# Editing a minibinder against a DsrE family protein

A methionine, flexible and sulfur-bearing, sits on one of the helices that form this site. The target is a DsrE family protein from the Terrabacteria group, possibly a single domain of it, and the binder has 92 residues. All structures and binding outcomes here are computed, not measured.

Target: MAVITVKVSGAPYGSEAFYNTMRFVLAALSEGHEVNVFLLGDAVAAARKGQETPEFPGLLEGAMPNAEELLKSAIRMGARVKACGVCCKQRAITQEDMVEGCSIGSMKDLANWIVYSDKSVDF

Starting binder: GLDYEKVKEKVKKYKINPDGAVEAEFVVDGIPFLFFANAKKERAVLIPLGSMKQIKRLAKSYGLSKEEMWKLLEELSDKYAKQLLKEYKEEQ

Computed backbone of the complex, before any changes:
């Protein structure tokens, strides 16, 4: 068992970056590791409630992977999730807009998570 | 509808790694899913990932709103992940 901090900054839709990040997170959680997920930049949008994905060619039978469902699943498996407060403010995202189990955090929180983790991974 | 035996049938096509791990991606009733599990670590998760159109289509067949359908999918997925894990452990 290890503590892994995952930082992700890419948009939750429009590329596979967030999808692959969350596949890593879910795999690590299924292996019994502790996982911290820090959402930066465009990735903070993944924490919003009520997301509906359109059809999108070339992925999962033409569906874009629902970022909210990926994140909620990780949280149910014990992931700690924080979203950058400055980034949320820039996008008018408040704590009340976010899925249960995700909280607003700071760069200090990210730095502490990295310092006290066994490994950190950036996506 | 989405029932356990359909999900189990899809998952069973994936080989369990020697360390007990399995990762699967599959479709049941037009809804894409991800499944991650490790039988030796006793952990599993099943994630529904349907598009809005796919969810609306399934919801109509259940007589539910799309919001109710999502909630049901999440509940069933949690239930089925636990069931699959138990069956993998019994096969070990």
């Amino acid at each position: 068992m290890a503590v892994i901090t995952v930082k992700v900054s890419g948009a939750p839709y429009g590329s596979e970056a967030f999808y692959n990040t969350m596949r890593f997170v879910l795999a690590a959680l299924s292996e019994g590791h502790e996982v911290n997920v820090f959402l930066l930049g465009d990735a903070v949008a993944a924490a919003r409630k009520g997301q509906e994905t359109p059809e999108f060619p070339g992925l999962l039978e033409g569906a874009m992977p629902n970022a909210e469902e990926l994140l909620k699943s990780a949280i149910r498996m014990g992931a700690r999730v924080k979203a950058c407060g400055v980034c949320c403010k820039q996008r008018a995202i408040t704590q009340e807009d976010m899925v249960e189990g995700c909280s607003i955090g700071s760069m200090k929180d990210l730095a502490n998570w990295i310092v006290y983790s066994d490994k950190s991974v950036d996506f | 509808g989405l029932d356990y035996e359909k999900v189990k049938e899809k998952v069973k096509k994936y080989k369990i790694n020697p360390d007990g791990a399995v990762e699967a991606e599959f479709v049941v009733d037009g809804i894409p899913f991800l499944f991650f599990a490790n039988a030796k670590k006793e952990r599993a998760v099943l994630i529904p990932l349907g598009s809005m159109k796919q969810i609306k289509r399934l919801a109509k067949s259940y007589g539910l709103s799309k919001e109710e359908m999502w909630k049901l999918l999440e509940e069933l997925s949690d239930k089925y992940a636990k069931q699959l894990l138990k069956e993998y452990k019994e096969e070990q």

Each round edits the incumbent, the best binder so far.

## Round 1

Problem: Is A44→S + E67→D a gain or a loss for binding?

Solution: A large predicted loss. Binder strand residue A44 grazes target M77, while helical E67 has no steady contact. The variant has no reliable pose, and neither edit can be singled out.

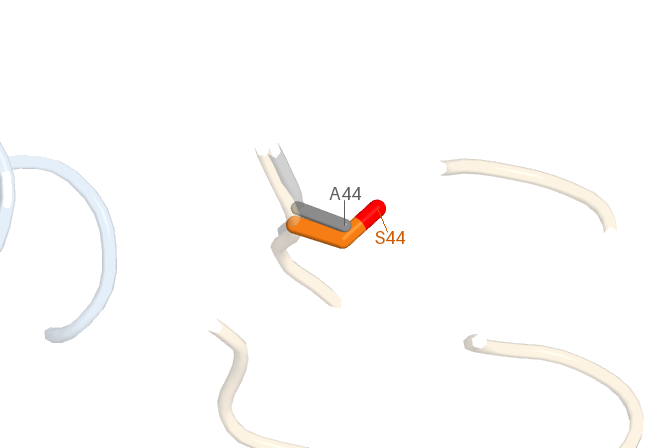
A44→S, with no target residue near enough to draw; close-ups show old side chains gray, new ones orange and target residues blue. Throughout, dashed lines are the polar contacts of just the one model drawn; the text follows the consensus of the predictions, so the two can differ.

## Round 2

Problem: Does L49→F make this a better binder?

Solution: No, a worse one, as modelled. The loop leucine skims target Y19, A63 and P65; phenylalanine presses against target Y19, L60, P65 and L70. However, binder R43 loses its hydrogen bond to the backbone of target M77, so the ring may shift the fit.

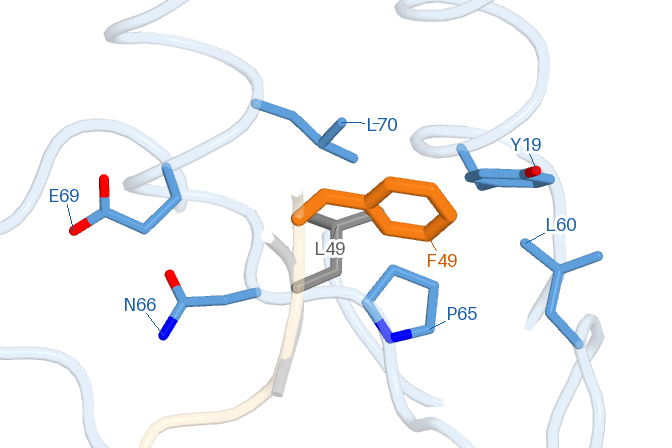
L49→F with target Y19, L60, P65 and L70.

## Round 3

Problem: Does W70→Y + Y80→L hurt binding?

Solution: No, it is predicted to help greatly, and both edits enter the incumbent. Either ring at binder helix position 70 rests against target E69, and neither residue at 80 makes steady contact. The contacts explain neither the gain nor which edit supplies it.

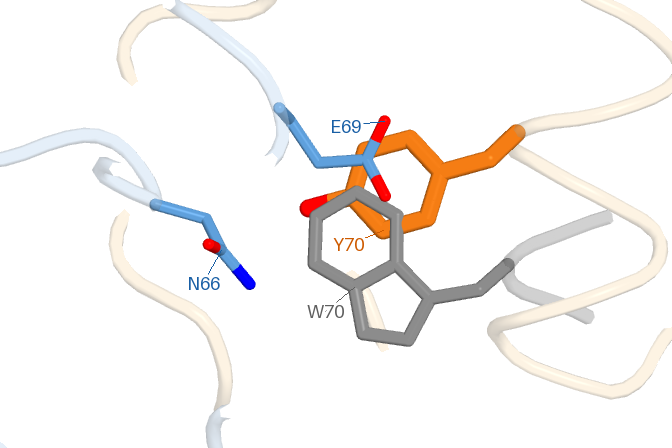
W70→Y with target N66 and E69.

## Round 4

Problem: Would M52→D be a step backward?

Solution: Yes, predicted binding worsens sharply. This helical methionine lies against target Q51, E52, T53 and N66. Aspartate adds hydrogen bonds to target T53 and N66, but binder E23 loses target A27 and S30. A short acid beside target E52 probably replaces nonpolar bulk poorly.

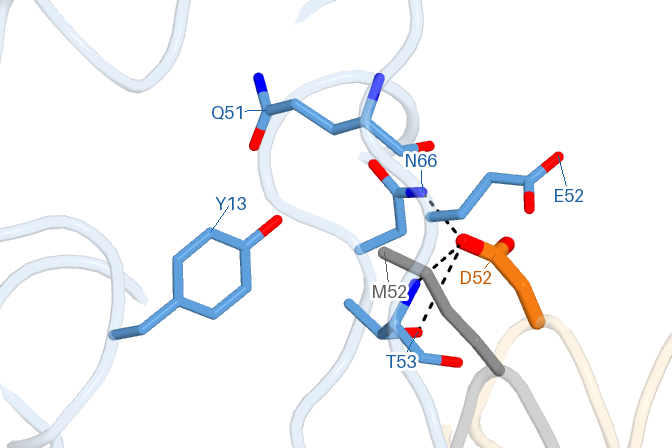
M52→D with target Q51, E52, T53 and N66.

## Round 5

Problem: Could D19→Y cost the binder some grip?

Solution: No, the modelled grip stays about the same, and the edit is dropped. The loop aspartate sits near the like charge of target E31, which tyrosine only brushes. Removing that repulsion is apparently not enough.

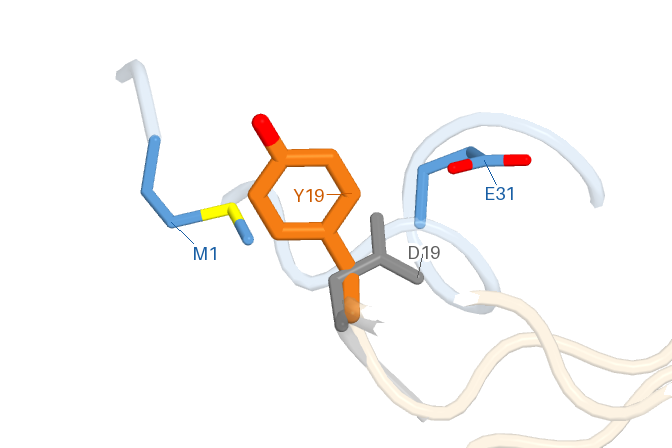
D19→Y with target M1 and E31.

## Round 6

Problem: Would A37→Y disrupt binding?

Solution: Yes, severely, in the prediction. The strand alanine lightly touches target S30 and M77; with tyrosine, no dependable pose emerges. There may be no room for a ring.

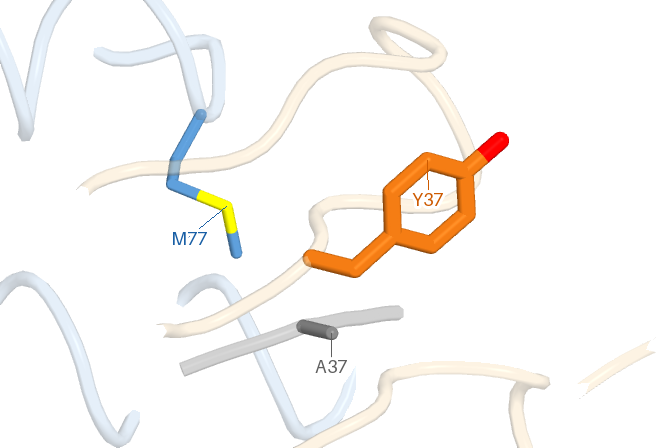
A37→Y overlaid on the incumbent's pose, with target M77.

## Round 7

Problem: Is A37→V a gain or a loss?

Solution: A large computed loss. Valine's backbone hydrogen-bonds to target S30, but binder N38 gains contact with target M77 while binder E23 loses target A27 and S30. Even modest bulk seems to displace the sheet.

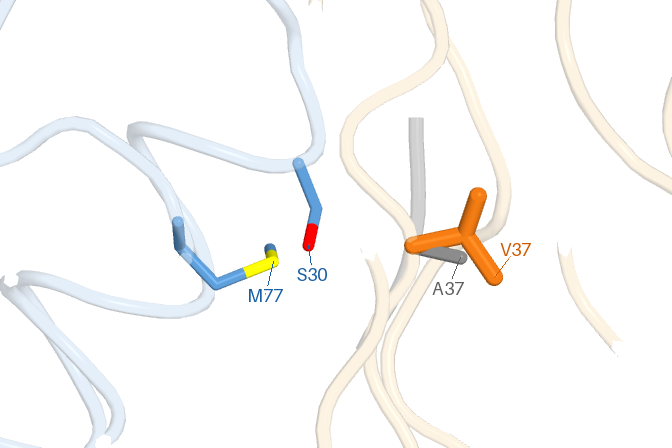
A37→V with target S30 and M77.

## Round 8

Problem: Does N38→K improve the binder?

Solution: No, it is predicted to be far worse. The strand asparagine nestles against target S30 and hydrogen-bonds to its backbone. Lysine, perhaps too long for that bond, leaves the pose uncertain.

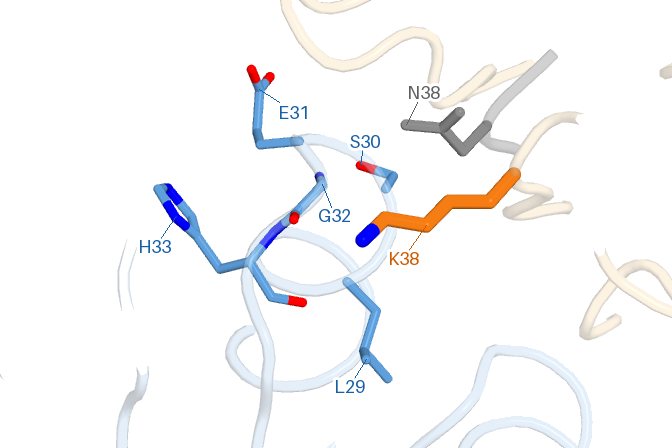
N38→K overlaid on the incumbent's pose, with target S30, E31 and G32.

## Round 9

Problem: Does F36→W + G50→A hurt binding?

Solution: Yes, badly, as modelled. Binder strand residue F36 covers target L26, A27 and S30, and loop G50 grazes target P65. No credible pose remains; either enlargement could crowd the interface.

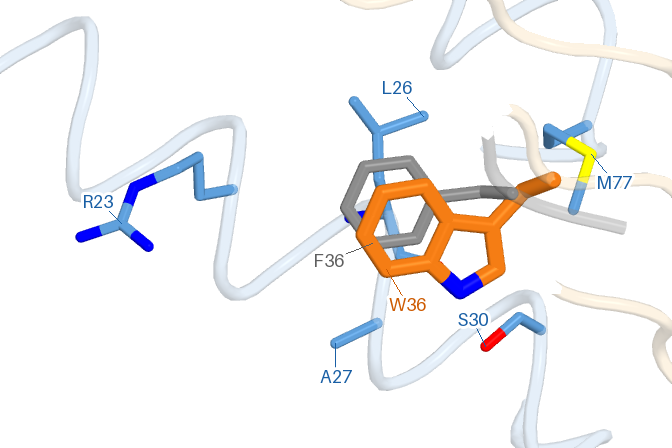
F36→W overlaid on the incumbent's pose, with target L26, A27 and S30.

## Round 10

Problem: Would L49→Y + K53→R be a step backward?

Solution: Yes, a long one in the prediction. Binder L49 skims target Y19 and P65, and helical K53 leans on target E55. The variant cannot be placed reliably. Round 2 casts suspicion on the ring, without clearing arginine.

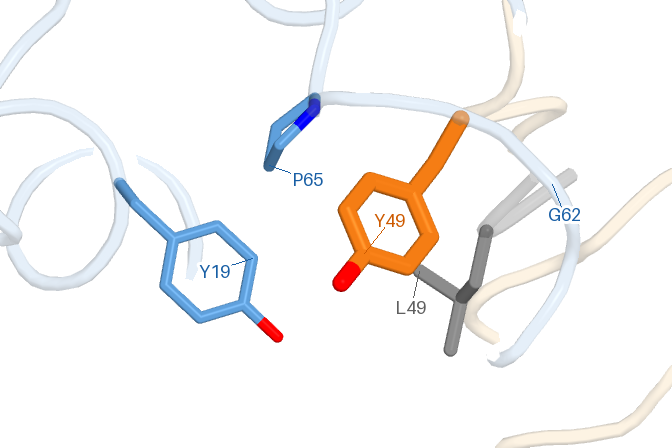
L49→Y with target Y19, G62 and P65.

## Round 11

Problem: Could L49→E + Y70→W loosen the grip?

Solution: Yes, the predicted grip loosens greatly, with no trustworthy pose. Glutamate puts charge by nonpolar target P65, while tryptophan undoes part of round 3 beside target E69. Either could be responsible.

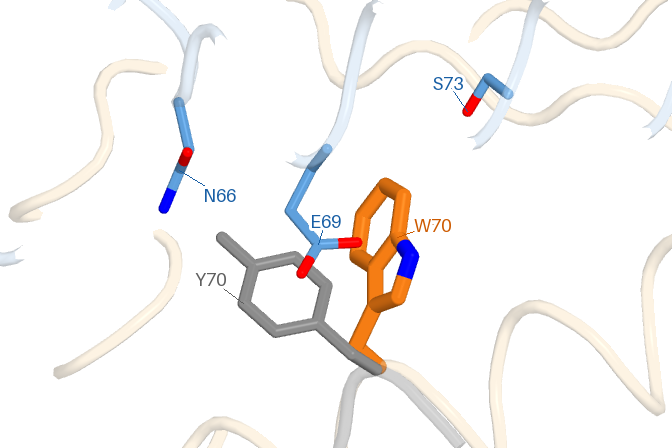
Y70→W overlaid on the incumbent's pose, with target N66, E69 and S73.

## Round 12

Problem: Would A37→M disrupt binding?

Solution: Yes, modelled binding falls steeply. Like alanine, methionine only grazes target S30 and M77. Binder A44 and S77 gain hydrogen bonds to target R76, but binder E23 again loses its contacts, suggesting that even flexible bulk shifts the sheet.

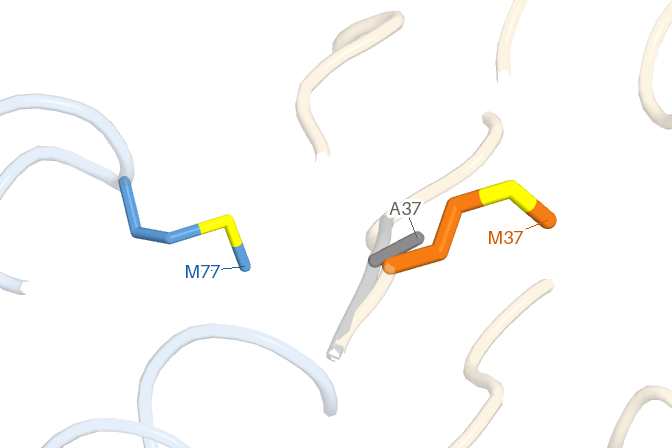
A37→M with target M77.

## Round 13

Problem: Is D19→N + A37→V a gain or a loss?

Solution: A large predicted loss. Asparagine merely brushes target E31, binder E23 loses its contacts, and binder R43 nears the like charge of target R76. Valine alone does similar harm in round 7, making it the likely cause.

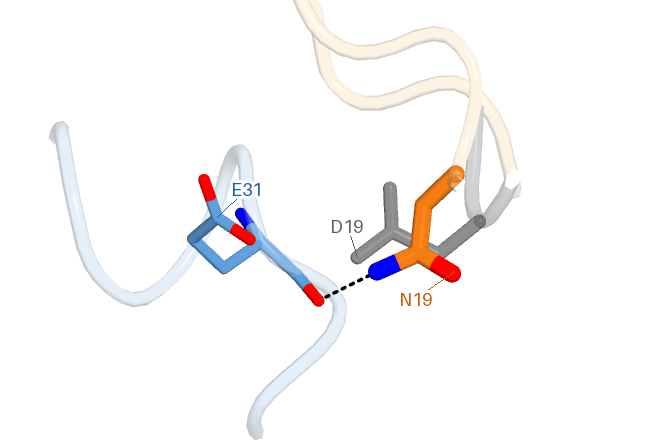
D19→N with target E31.

## Round 14

Problem: Does M52→Y make this a better binder?

Solution: No, it is computed to be much the same, so methionine stays. Tyrosine keeps only target T53, and binder K56 and K66 lose their salt bridges to target E52. Set against round 4, uncharged bulk seems tolerable here.

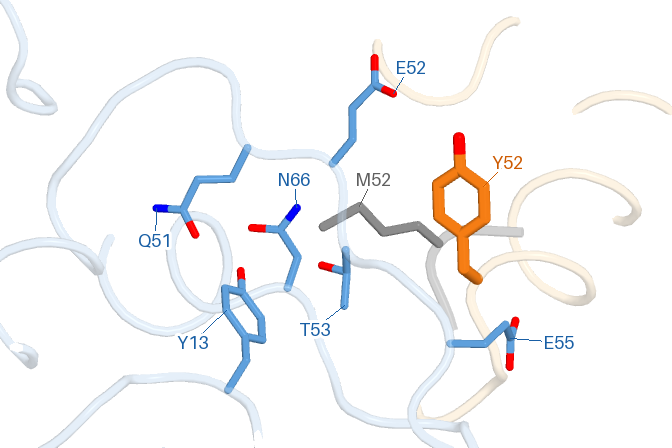
M52→Y with target Q51, E52, T53 and N66.

## Round 15

Problem: Does N38→T + P48→W hurt binding?

Solution: Yes, the predicted harm is large, and the pose is unresolved. Threonine may not reach the backbone of target S30, while tryptophan replaces a compact strand proline that grazes target P65. Their effects cannot be separated.

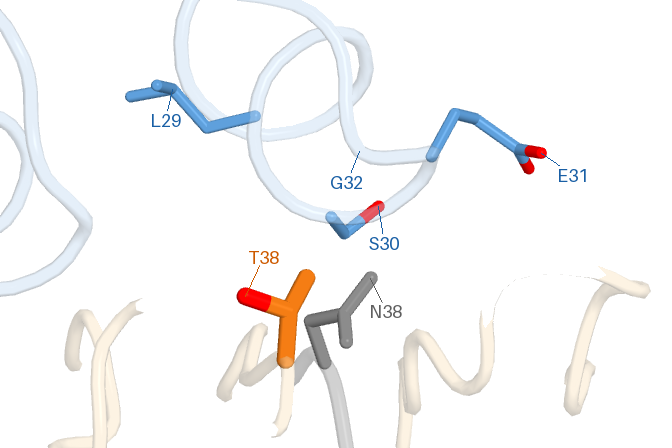
N38→T overlaid on the incumbent's pose, with target S30, E31 and G32.

## Round 16

Problem: Would A21→M be a step backward?

Solution: Yes, modelled binding is far worse. Both residues at this strand position touch target S30 and E31, but with methionine, binder E23 loses target A27 and S30. The longer chain may prop the surfaces apart.

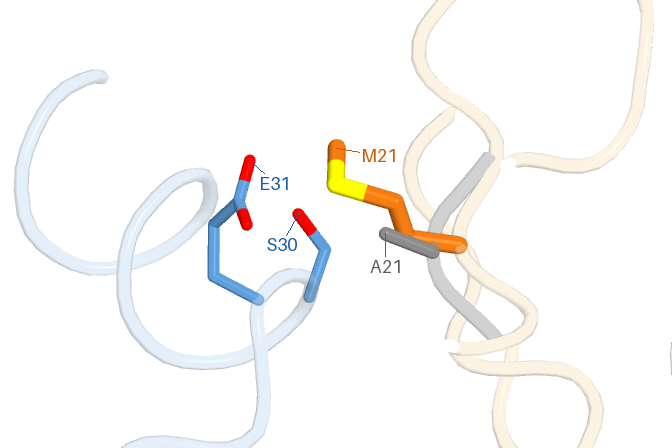
A21→M with target S30 and E31.

## Round 17

Problem: Could K56→R cost the binder some grip?

Solution: No, the predicted grip holds about steady, and lysine stays. Either positive side chain reaches from the binder's helix to form a salt bridge with target E52.

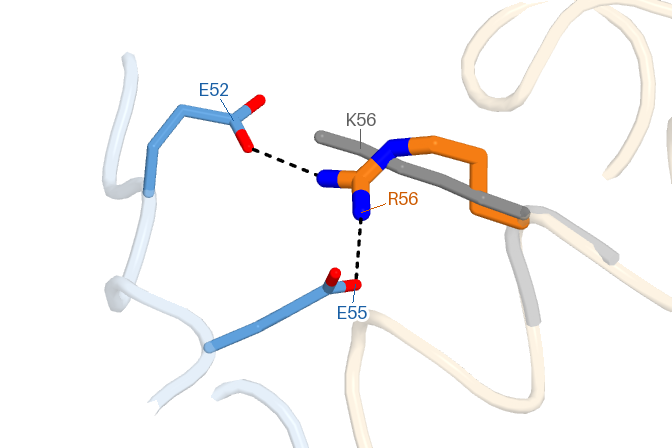
K56→R with target E52 and E55.

## Round 18

Problem: Would D19→N disrupt binding?

Solution: No, it enhances predicted binding and joins the incumbent. With binder A37 intact, asparagine replaces repulsion with hydrogen bonds to the side chain and backbone of target E31. Since tyrosine also removes the charge without a gain, these bonds probably matter.

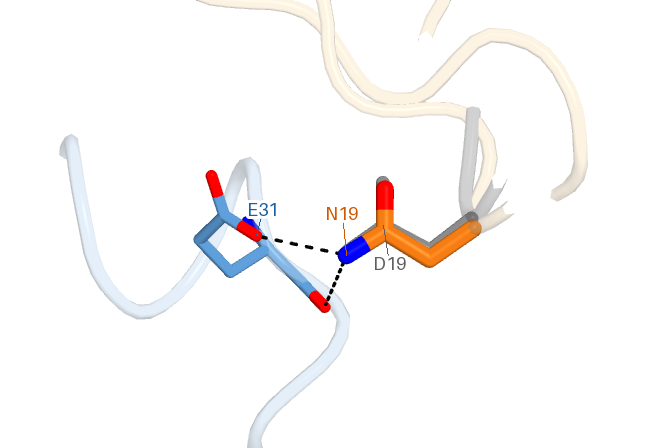
D19→N with target E31.

## Round 19

Problem: Is V45→K + Q54→D a gain or a loss?

Solution: A large computed loss, with no convincing pose. Binder strand residue V45 rests on target S73 and M77, while helical Q54 has no steady contact. Lysine may bury a charge near target R76, but neither edit is tested alone.

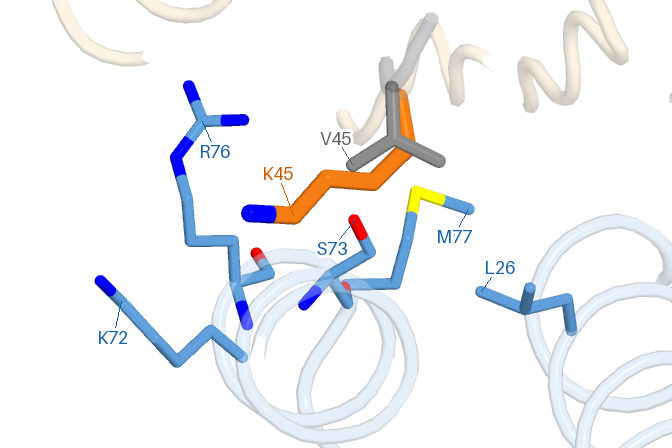
V45→K overlaid on the incumbent's pose, with target S73, R76 and M77.

## What this target wants

The best design comes from round 18 and carries D19→N + W70→Y + Y80→L. Its predicted binding is far better than the start's, with a confidently modelled interface.

Final binder: GLDYEKVKEKVKKYKINPNGAVEAEFVVDGIPFLFFANAKKERAVLIPLGSMKQIKRLAKSYGLSKEEMYKLLEELSDKLAKQLLKEYKEEQ

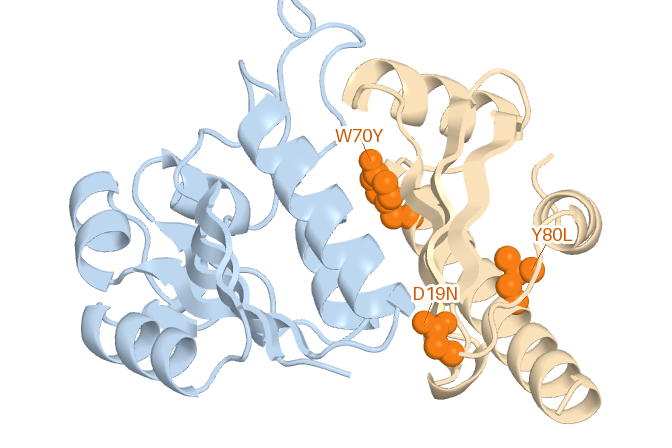
The final complex, target pale blue and binder pale orange, with changed side chains as orange spheres.

The predictions favor a binder sheet lying closely against the target's helices. Nonpolar binder F36, V45 and I47 cover target L26, A27, S73 and M77, though none is edited alone. Small alanines suit binder positions 21 and 37, and asparagines at 19 and 38 supply hydrogen bonds to target E31 and S30.

Around that core, the models favor leucine at binder 49, uncharged bulk at 52, and Y70 together with L80. Binder K56 (or arginine) and K66 pair with target E52, and binder D78 with target R76.

Avoid enlarging binder 21 or 37, putting a ring at 49, an acid at 19 or 52, or lysine at 38. Distrust new contacts that cost binder E23 its hold on target A27 and S30: every such variant is predicted to bind far worse.